Interviewer: The target is an invasin domain 3-containing protein from Escherichia albertii, with this sequence: MSLNSAITLDRTEYAAGELITVTVTLRDAQGNAVPDGAALLSGSSVTVEGADGPSGSWTGTDGTYTATWRAKTAGDDYHATLKL

The starting nanobody, numbered sequentially along its chain, is: EVQLLESGGGLVQPGGSLRLSCAASGRTFSIGIMGWFRQAPGKGREFVATIHTFIPNTYYGDSVKGRFTISRDNSKNTAYLQMNSLRAEDTAVYYCAAPDGHIAIHRGVDRYAYWGQGTQVTVSS

Predicted starting complex, target first:
Amino acid sequence: MSLNSAITLDRTEYAAGELITVTVTLRDAQGNAVPDGAALLSGSSVTVEGADGPSGSWTGTDGTYTATWRAKTAGDDYHATLKL
Amino acid sequence: EVQLLESGGGLVQPGGSLRLSCAASGRTFSIGIMGWFRQAPGKGREFVATIHTFIPNTYYGDSVKGRFTISRDNSKNTAYLQMNSLRAEDTAVYYCAAPDGHIAIHRGVDRYAYWGQGTQVTVSS
Repeated sequence: MSLNSAITLDRTEYAAGELITVTVTLRDAQGNAVPDGAALLSGSSVTVEGADGPSGSWTGTDGTYTATWRAKTAGDDYHATLKL
Repeated sequence: EVQLLESGGGLVQPGGSLRLSCAASGRTFSIGIMGWFRQAPGKGREFVATIHTFIPNTYYGDSVKGRFTISRDNSKNTAYLQMNSLRAEDTAVYYCAAPDGHIAIHRGVDRYAYWGQGTQVTVSS
């Protein structure tokens, strides 16, 4: 599956212990929402360096899904990657 | 496997405007974000702006917020940086950059795998 996907964080800077909300938008090559993306993301790698998580399951519908991590230290250099 | 080519730099007076372009070629379907960085003489590379390929998300460095606008034309695999109200401190080599794959918007140079050769912007009276 070729995906036109994106990953975002809710803030650019976090205090130690602050929740990091990660949003993944999953689109197919034609731009359509991937409908079962929470299951797909649970079976794939989303990483947030320097954070503990995910704190729970991915939730969402219609190609937009969220999960939370917790920042271990204060910083503005948190990095998230999506690998499918 | 991705090549990035900047253009549009030049000499401009304070208060002037320039528009930079970054054309991507090669295996461009794997690029999730494009970004601009700049490097003034004797300094490290400074984050300027990023734009996501497939959603309307943009992010700007504090020093350029309100003066610079990043945009993208996916049909041309090209990102643009419109620079208005230019100041002497904007003088730098401007580089465009892209990661290998999908990352969140990020200010760190180490997260970007592909870099152009740079285009010089000089703001001088």

Designer: All structures and outcomes here are computed predictions, with no binding measurements behind them.

Interviewer: What happens in the first trial, Ala104→Ser + His106→Ala + Arg107→Lys + Gly108→Arg, in the binder's CDR3 loop?

Designer: The modelled interaction gets much stronger. Ser104 keeps alanine's backbone hydrogen bond with target Ala80 and adds a side-chain bond to that residue's backbone. Ala106 gives up histidine's bonds to target Asp77 but still touches His79, while Arg108 forms a salt bridge with Asp77 where glycine made no steady contact. Lys107 only grazes target Asp76, which arginine paired with. No single mutation can take the credit yet. This design becomes the reference, the one that new mutations are added to and compared with.

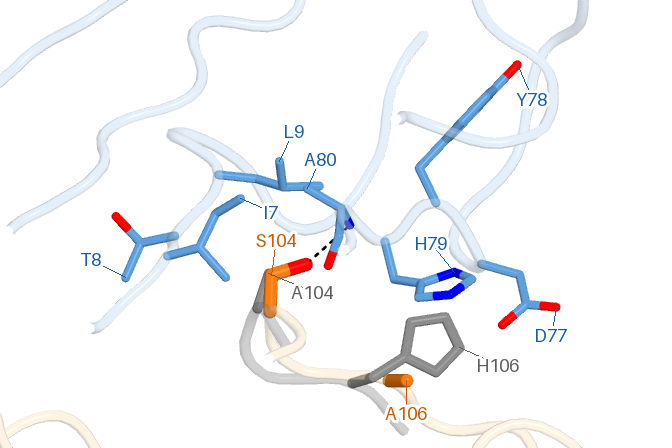
Ala104→Ser and His106→Ala near target Ile7, Asp77, His79 and Ala80, with old side chains gray, new ones orange and target residues blue. These views use one predicted model apiece and draw its polar contacts as dashes; the discussion ignores those that don't recur across predictions.

Interviewer: And His102→Ile + Arg111→Ala, in the same loop?

Designer: A predicted gain, so both are carried forward. Ile102 loses histidine's hydrogen bond to target Ser5, but keeps the backbone bond with Leu82 and extends its packing to Ala6 and Ile7. Ala111 still touches target His79, without arginine's hydrogen bond there or its salt bridge to Glu49. Better hydrophobic packing may outweigh the lost polar contacts, though the two mutations are not separated.

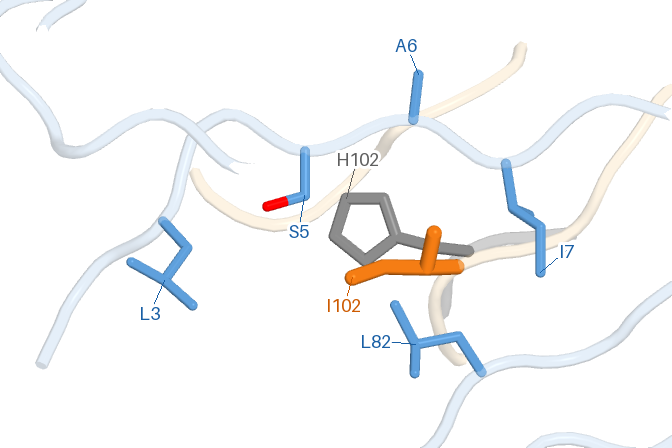
His102→Ile beside target Ser5, Ala6, Ile7 and Leu82.

Interviewer: What about Phe54→Asn + Asn57→Tyr in CDR2, together with Ser104→Phe + Ile105→Leu?

Designer: That gives a large predicted loss. Asn54 trades packing against target Asn4 for hydrogen bonds to the backbone of Leu3 and Ser5. Tyr57 rests on target Thr8, and Leu105 reaches Thr12. Phe104 adds contact with target Leu9 but cannot make serine's side-chain bond to Ala80. That is one possible cause among several, and the reference stays.

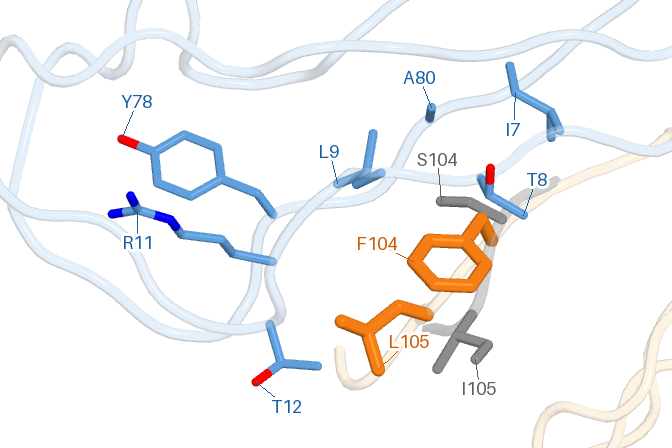
Ser104→Phe and Ile105→Leu near target Ile7, Thr8, Leu9, Thr12 and Ala80.

Interviewer: How does Lys107→Tyr fare alone?

Designer: The modelled interaction gets much weaker. In the current reference, Lys107 forms a salt bridge with target Asp76 and a hydrogen bond to its backbone. Tyrosine merely lies against that aspartate, and a new contact between binder Phe54 and target Leu3 does not compensate. This acidic loop appears to favor a positively charged partner.

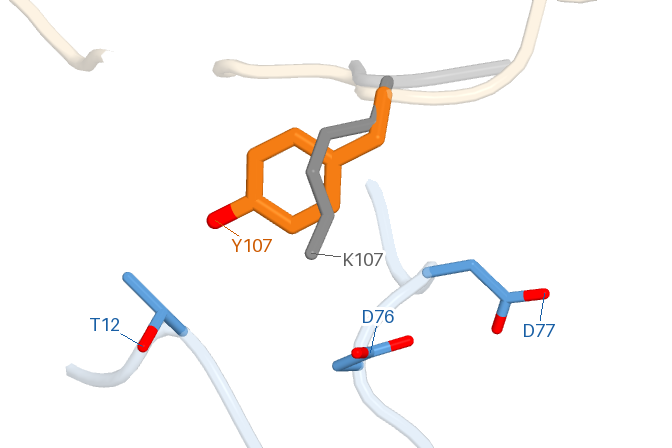
Lys107→Tyr with target Thr12, Asp76 and Asp77.

Interviewer: And Ile105→Leu by itself?

Designer: It brings a predicted gain and joins the reference. The contacts don't explain why: both side chains only brush target Tyr78 and His79, and binder Ile102 even loses touch with target Ser5. The result does suggest that leucine was not the problem in the earlier combination.

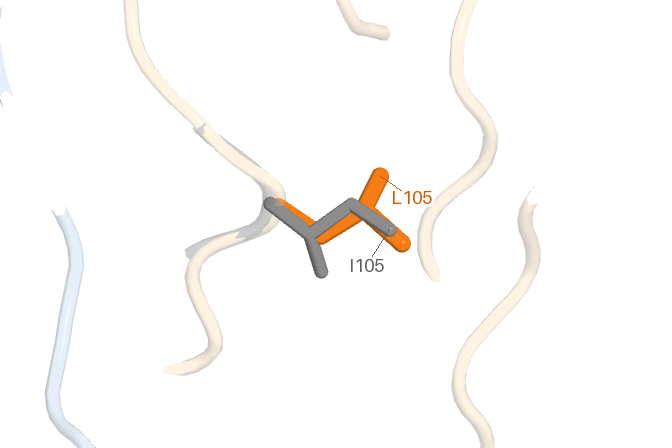
Ile105→Leu, with no target residue close enough to be drawn.

Interviewer: What does Leu105→Pro do?

Designer: It weakens the modelled interaction, so leucine stays. Proline grazes the same target residues, plus Ile7, so direct contact says little. Its ring restricts the backbone, which might disturb the neighboring binder Ser104 and its bonds to the target.

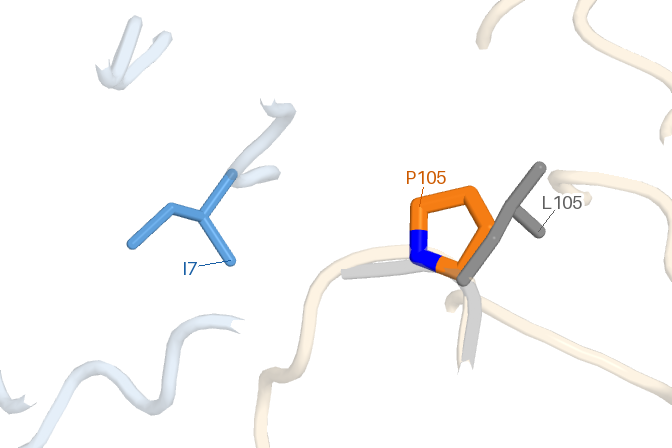
Leu105→Pro near target Ile7.

Interviewer: Next is Tyr59→His + Ile102→Val + Ala106→Ile + Arg108→Lys.

Designer: The predicted loss is large, and the binder can no longer be placed reliably on the target. In the reference, Tyr59 in CDR2 touches target Thr12, Ile102 sits against Ala6 and Leu82, Ala106 meets His79, and Arg108 pairs with Asp77. All those sites change together, and without dependable new contacts the cause remains open.

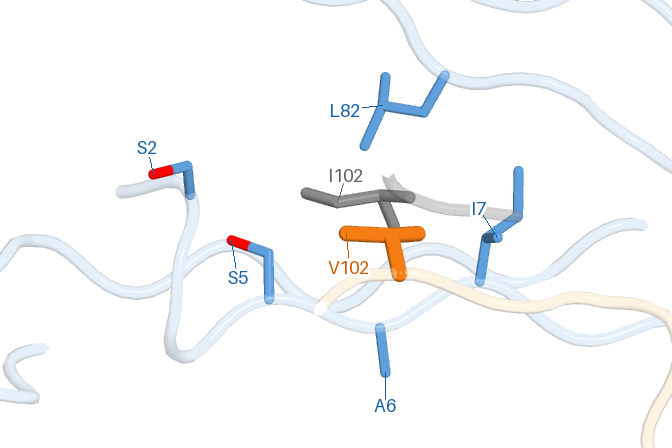
Ile102→Val with target Ser5, Ala6, Ile7 and Leu82.

Interviewer: How about Phe29→Ser in CDR1, with Phe54→Tyr + Ser104→Arg + Arg108→Glu?

Designer: The modelled interaction is far weaker, again with no trustworthy arrangement of the complex. In the reference, both phenylalanines touch target Leu3. Glu108 would put a negative charge where arginine pairs with target Asp77, and Arg104 would put a long chain where serine fits against Ile7 and Thr8. Either could be costly, but neither is isolated.

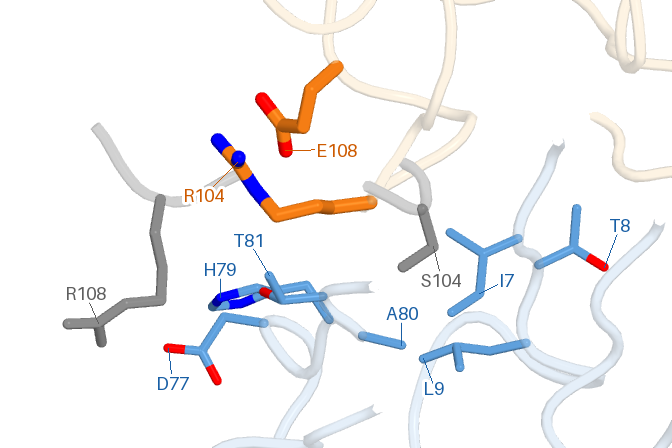
Ser104→Arg and Arg108→Glu near target Ile7, Thr8, Asp77 and Ala80.

Interviewer: What comes of Phe54→Ser + Ile102→Leu + Ile103→Leu + Ala106→Thr?

Designer: A predicted loss. Ser54 keeps contact with target Asn4 and bonds to the backbone of Ser5, but gives up phenylalanine's packing against Leu3 and Ala6. The CDR3 contacts change little: Leu102 still meets target Ala6 and Leu82 and adds Ser5, Leu103 stays on His79 and Thr81, and Thr106 stays on His79. The missing aromatic ring may matter, as may subtler changes of shape.

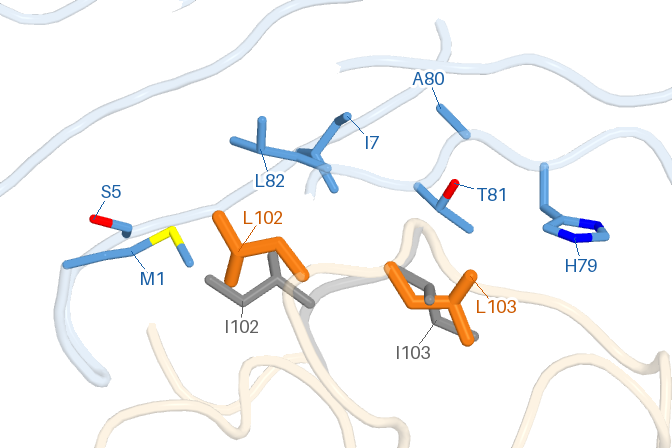
Ile102→Leu and Ile103→Leu beside target Ser5, His79, Thr81 and Leu82.

Interviewer: And Phe54→Met + Ser104→Arg?

Designer: The modelled interaction weakens sharply, and the binder's position becomes uncertain. Methionine replaces the ring lying across target Leu3, Asn4 and Ala6, while arginine replaces the hydroxyl bonded to Ala80. Both designs carrying Arg104 lack a reliable placement, which casts suspicion on it without clearing Met54.

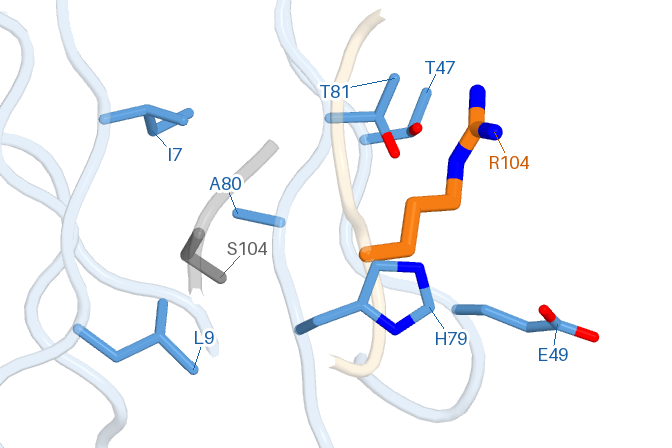
Ser104→Arg laid onto the reference's pose, near target Ile7, Leu9, His79 and Ala80.

Interviewer: What does Ser104→Asn do alone?

Designer: It produces a large predicted loss. Asparagine keeps both the backbone and side-chain bonds to target Ala80, but its packing shifts from Ile7 and Thr8 to Ile7, Leu9 and His79. Elsewhere, binder Tyr59 leaves target Thr12, and binder Arg108 gains a salt bridge to target Glu49. A hydrogen bond alone seems insufficient, perhaps because the larger side chain shifts how the binder sits.

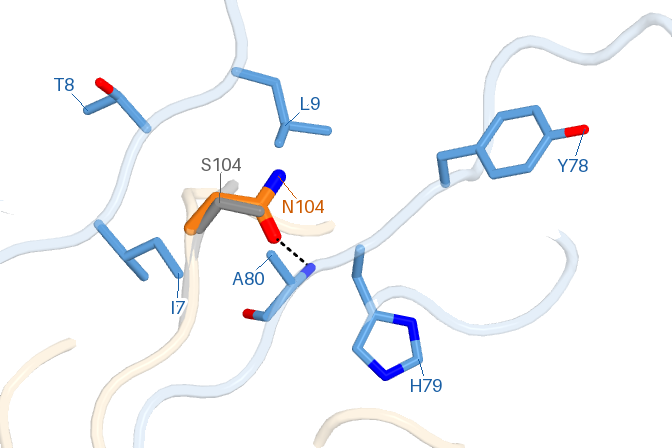
Ser104→Asn among target Ile7, Thr8, Leu9, His79 and Ala80.

Interviewer: And Ser104→Ala, the residue in the starting design?

Designer: Here too the modelled interaction gets much weaker. Alanine keeps the backbone bond with target Ala80, but loses the side-chain bond and the contact with Thr8. Binder Ala106 also leaves target His79, and binder Arg108 switches from target Asp77 to Glu49. This isolates serine's value in the current reference. Taken with asparagine, it suggests the position needs both small size and a hydrogen bond donor.

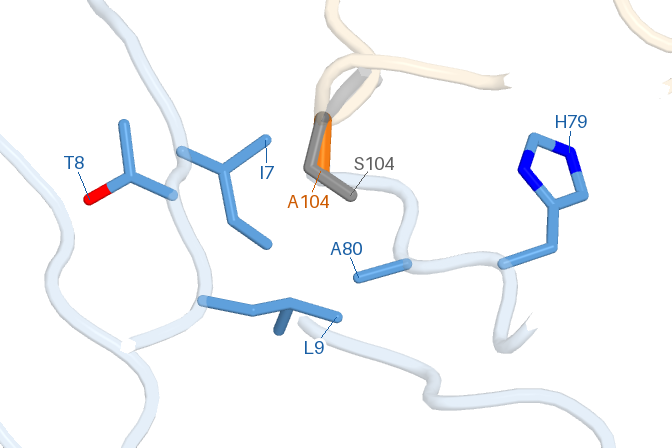
Ser104→Ala with target Ile7, Thr8 and Ala80.

Interviewer: What about its neighbor, with Ile103→Gln?

Designer: The prediction is a loss. Isoleucine packs against target His79 and Thr81, whereas glutamine retains only His79. A branched hydrophobic side chain probably covers the threonine better than a flexible polar one.

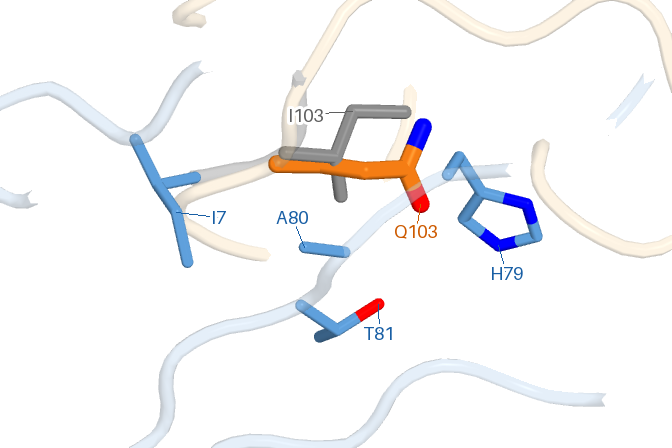
Ile103→Gln beside target His79 and Thr81.

Interviewer: How does Phe29→Arg + Phe54→Tyr turn out?

Designer: The modelled interaction is essentially unchanged, and the reference stays. Arg29 touches target Leu3 as phenylalanine did, presumably through its long carbon chain. Tyr54 keeps target Asn4 but loses Leu3 and Ala6. This edge of the interface seems fairly tolerant, unless the two effects cancel.

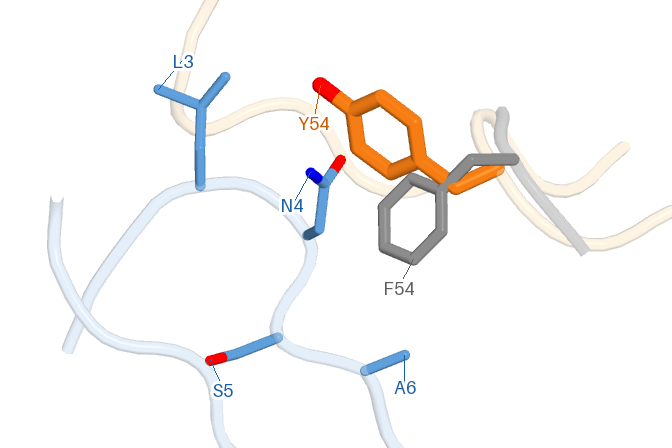
Phe54→Tyr near target Leu3, Asn4, Ser5 and Ala6.

Interviewer: And Ile102→Thr + Lys107→Arg + Arg108→Gly + Ala111→Arg?

Designer: A large predicted loss follows. Thr102 keeps its contacts with target Leu82 but loses Ala6. Gly108 offers target Asp77 a backbone hydrogen bond in place of a salt bridge. Arg107 preserves the pairing with target Asp76, and Arg111 regains its bridge to Glu49, while binder Ile103 slips off target His79. Reduced packing and the lost charge pair are plausible causes, and restoring the Glu49 bridge does not rescue the combination.

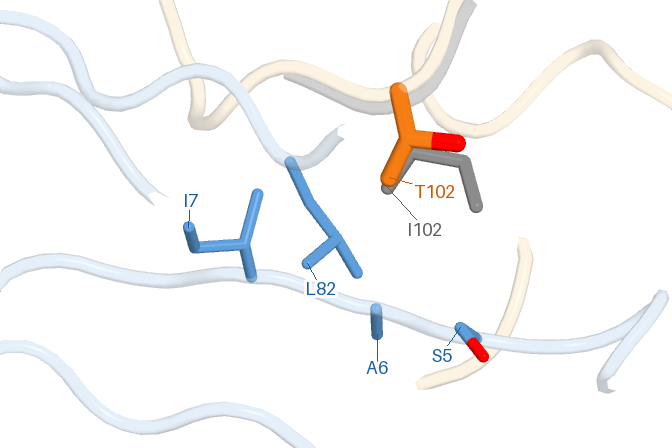
Ile102→Thr with target Ser5, Ala6, Ile7 and Leu82.

Interviewer: What happens with Ser30→Tyr + Ser104→Tyr?

Designer: The modelled interaction becomes far weaker, with no dependable position for the binder. Ser30, in CDR1, only skims target Leu3 in the reference, whereas Ser104 is closely engaged with Ile7, Thr8 and Ala80. Crowding at 104 would fit the other large replacements there, although Tyr30 could contribute.

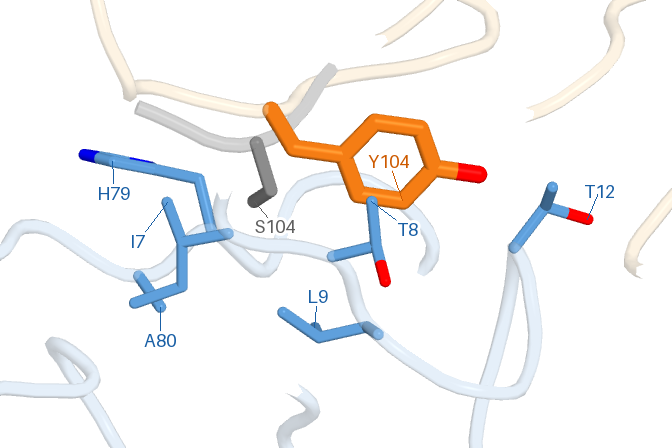
Ser104→Tyr near target Ile7, Thr8, Leu9 and Ala80.

Interviewer: Which design comes out best overall?

Designer: The reference established by Ile105→Leu. Relative to the start, it carries His102→Ile + Ala104→Ser + Ile105→Leu + His106→Ala + Arg107→Lys + Gly108→Arg + Arg111→Ala, all in CDR3. Its predicted gain is large, and its interface is modelled with confidence. Its sequence is: EVQLLESGGGLVQPGGSLRLSCAASGRTFSIGIMGWFRQAPGKGREFVATIHTFIPNTYYGDSVKGRFTISRDNSKNTAYLQMNSLRAEDTAVYYCAAPDGIISLAKRVDAYAYWGQGTQVTVSS

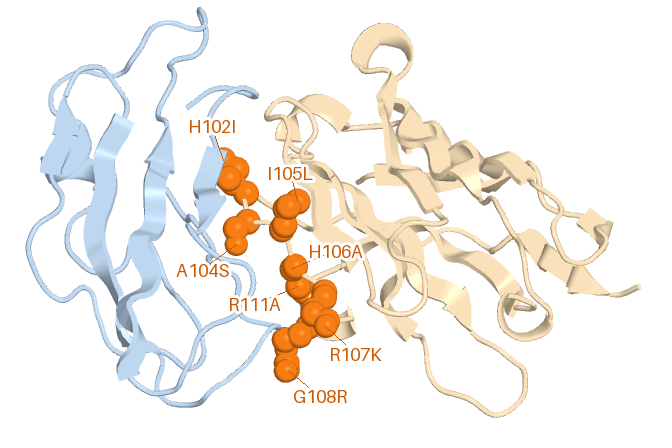
The whole final complex, with the target pale blue, the binder pale orange and side chains that differ from the start as orange spheres.

Interviewer: So what does this target want from a binder?

Designer: The predictions favor a CDR3 that lies along the target's backbone, with binder positions 102 and 104 hydrogen bonded to target Leu82 and Ala80. Serine at 104 is the clearest preference, apparently because it fits beside target Ile7 and Thr8 while giving Ala80 another bond. Hydrophobic side chains are favored just before it: isoleucine at 102 against target Ala6 and Leu82, and at 103 against His79 and Thr81. Leucine is preferred at 105, for reasons the contacts leave unclear.

The target's Asp76 and Asp77 appear to want positive partners, supplied by binder Lys107 and Arg108, with the more direct evidence at 107. Alanines at binder 106 and 111 suffice beside target His79. Around the edges, binder Phe29 and Phe54 cover target Leu3 and seem to allow some variation, while binder Tyr59 touches target Thr12.

The predictions argue against enlarging Ser104 or removing its hydroxyl, and against glutamine at 103, proline at 105 and tyrosine at 107. Less certainly, since these changes come only in combinations, they also discourage a small polar residue at 54 and losing the positive charge at 108.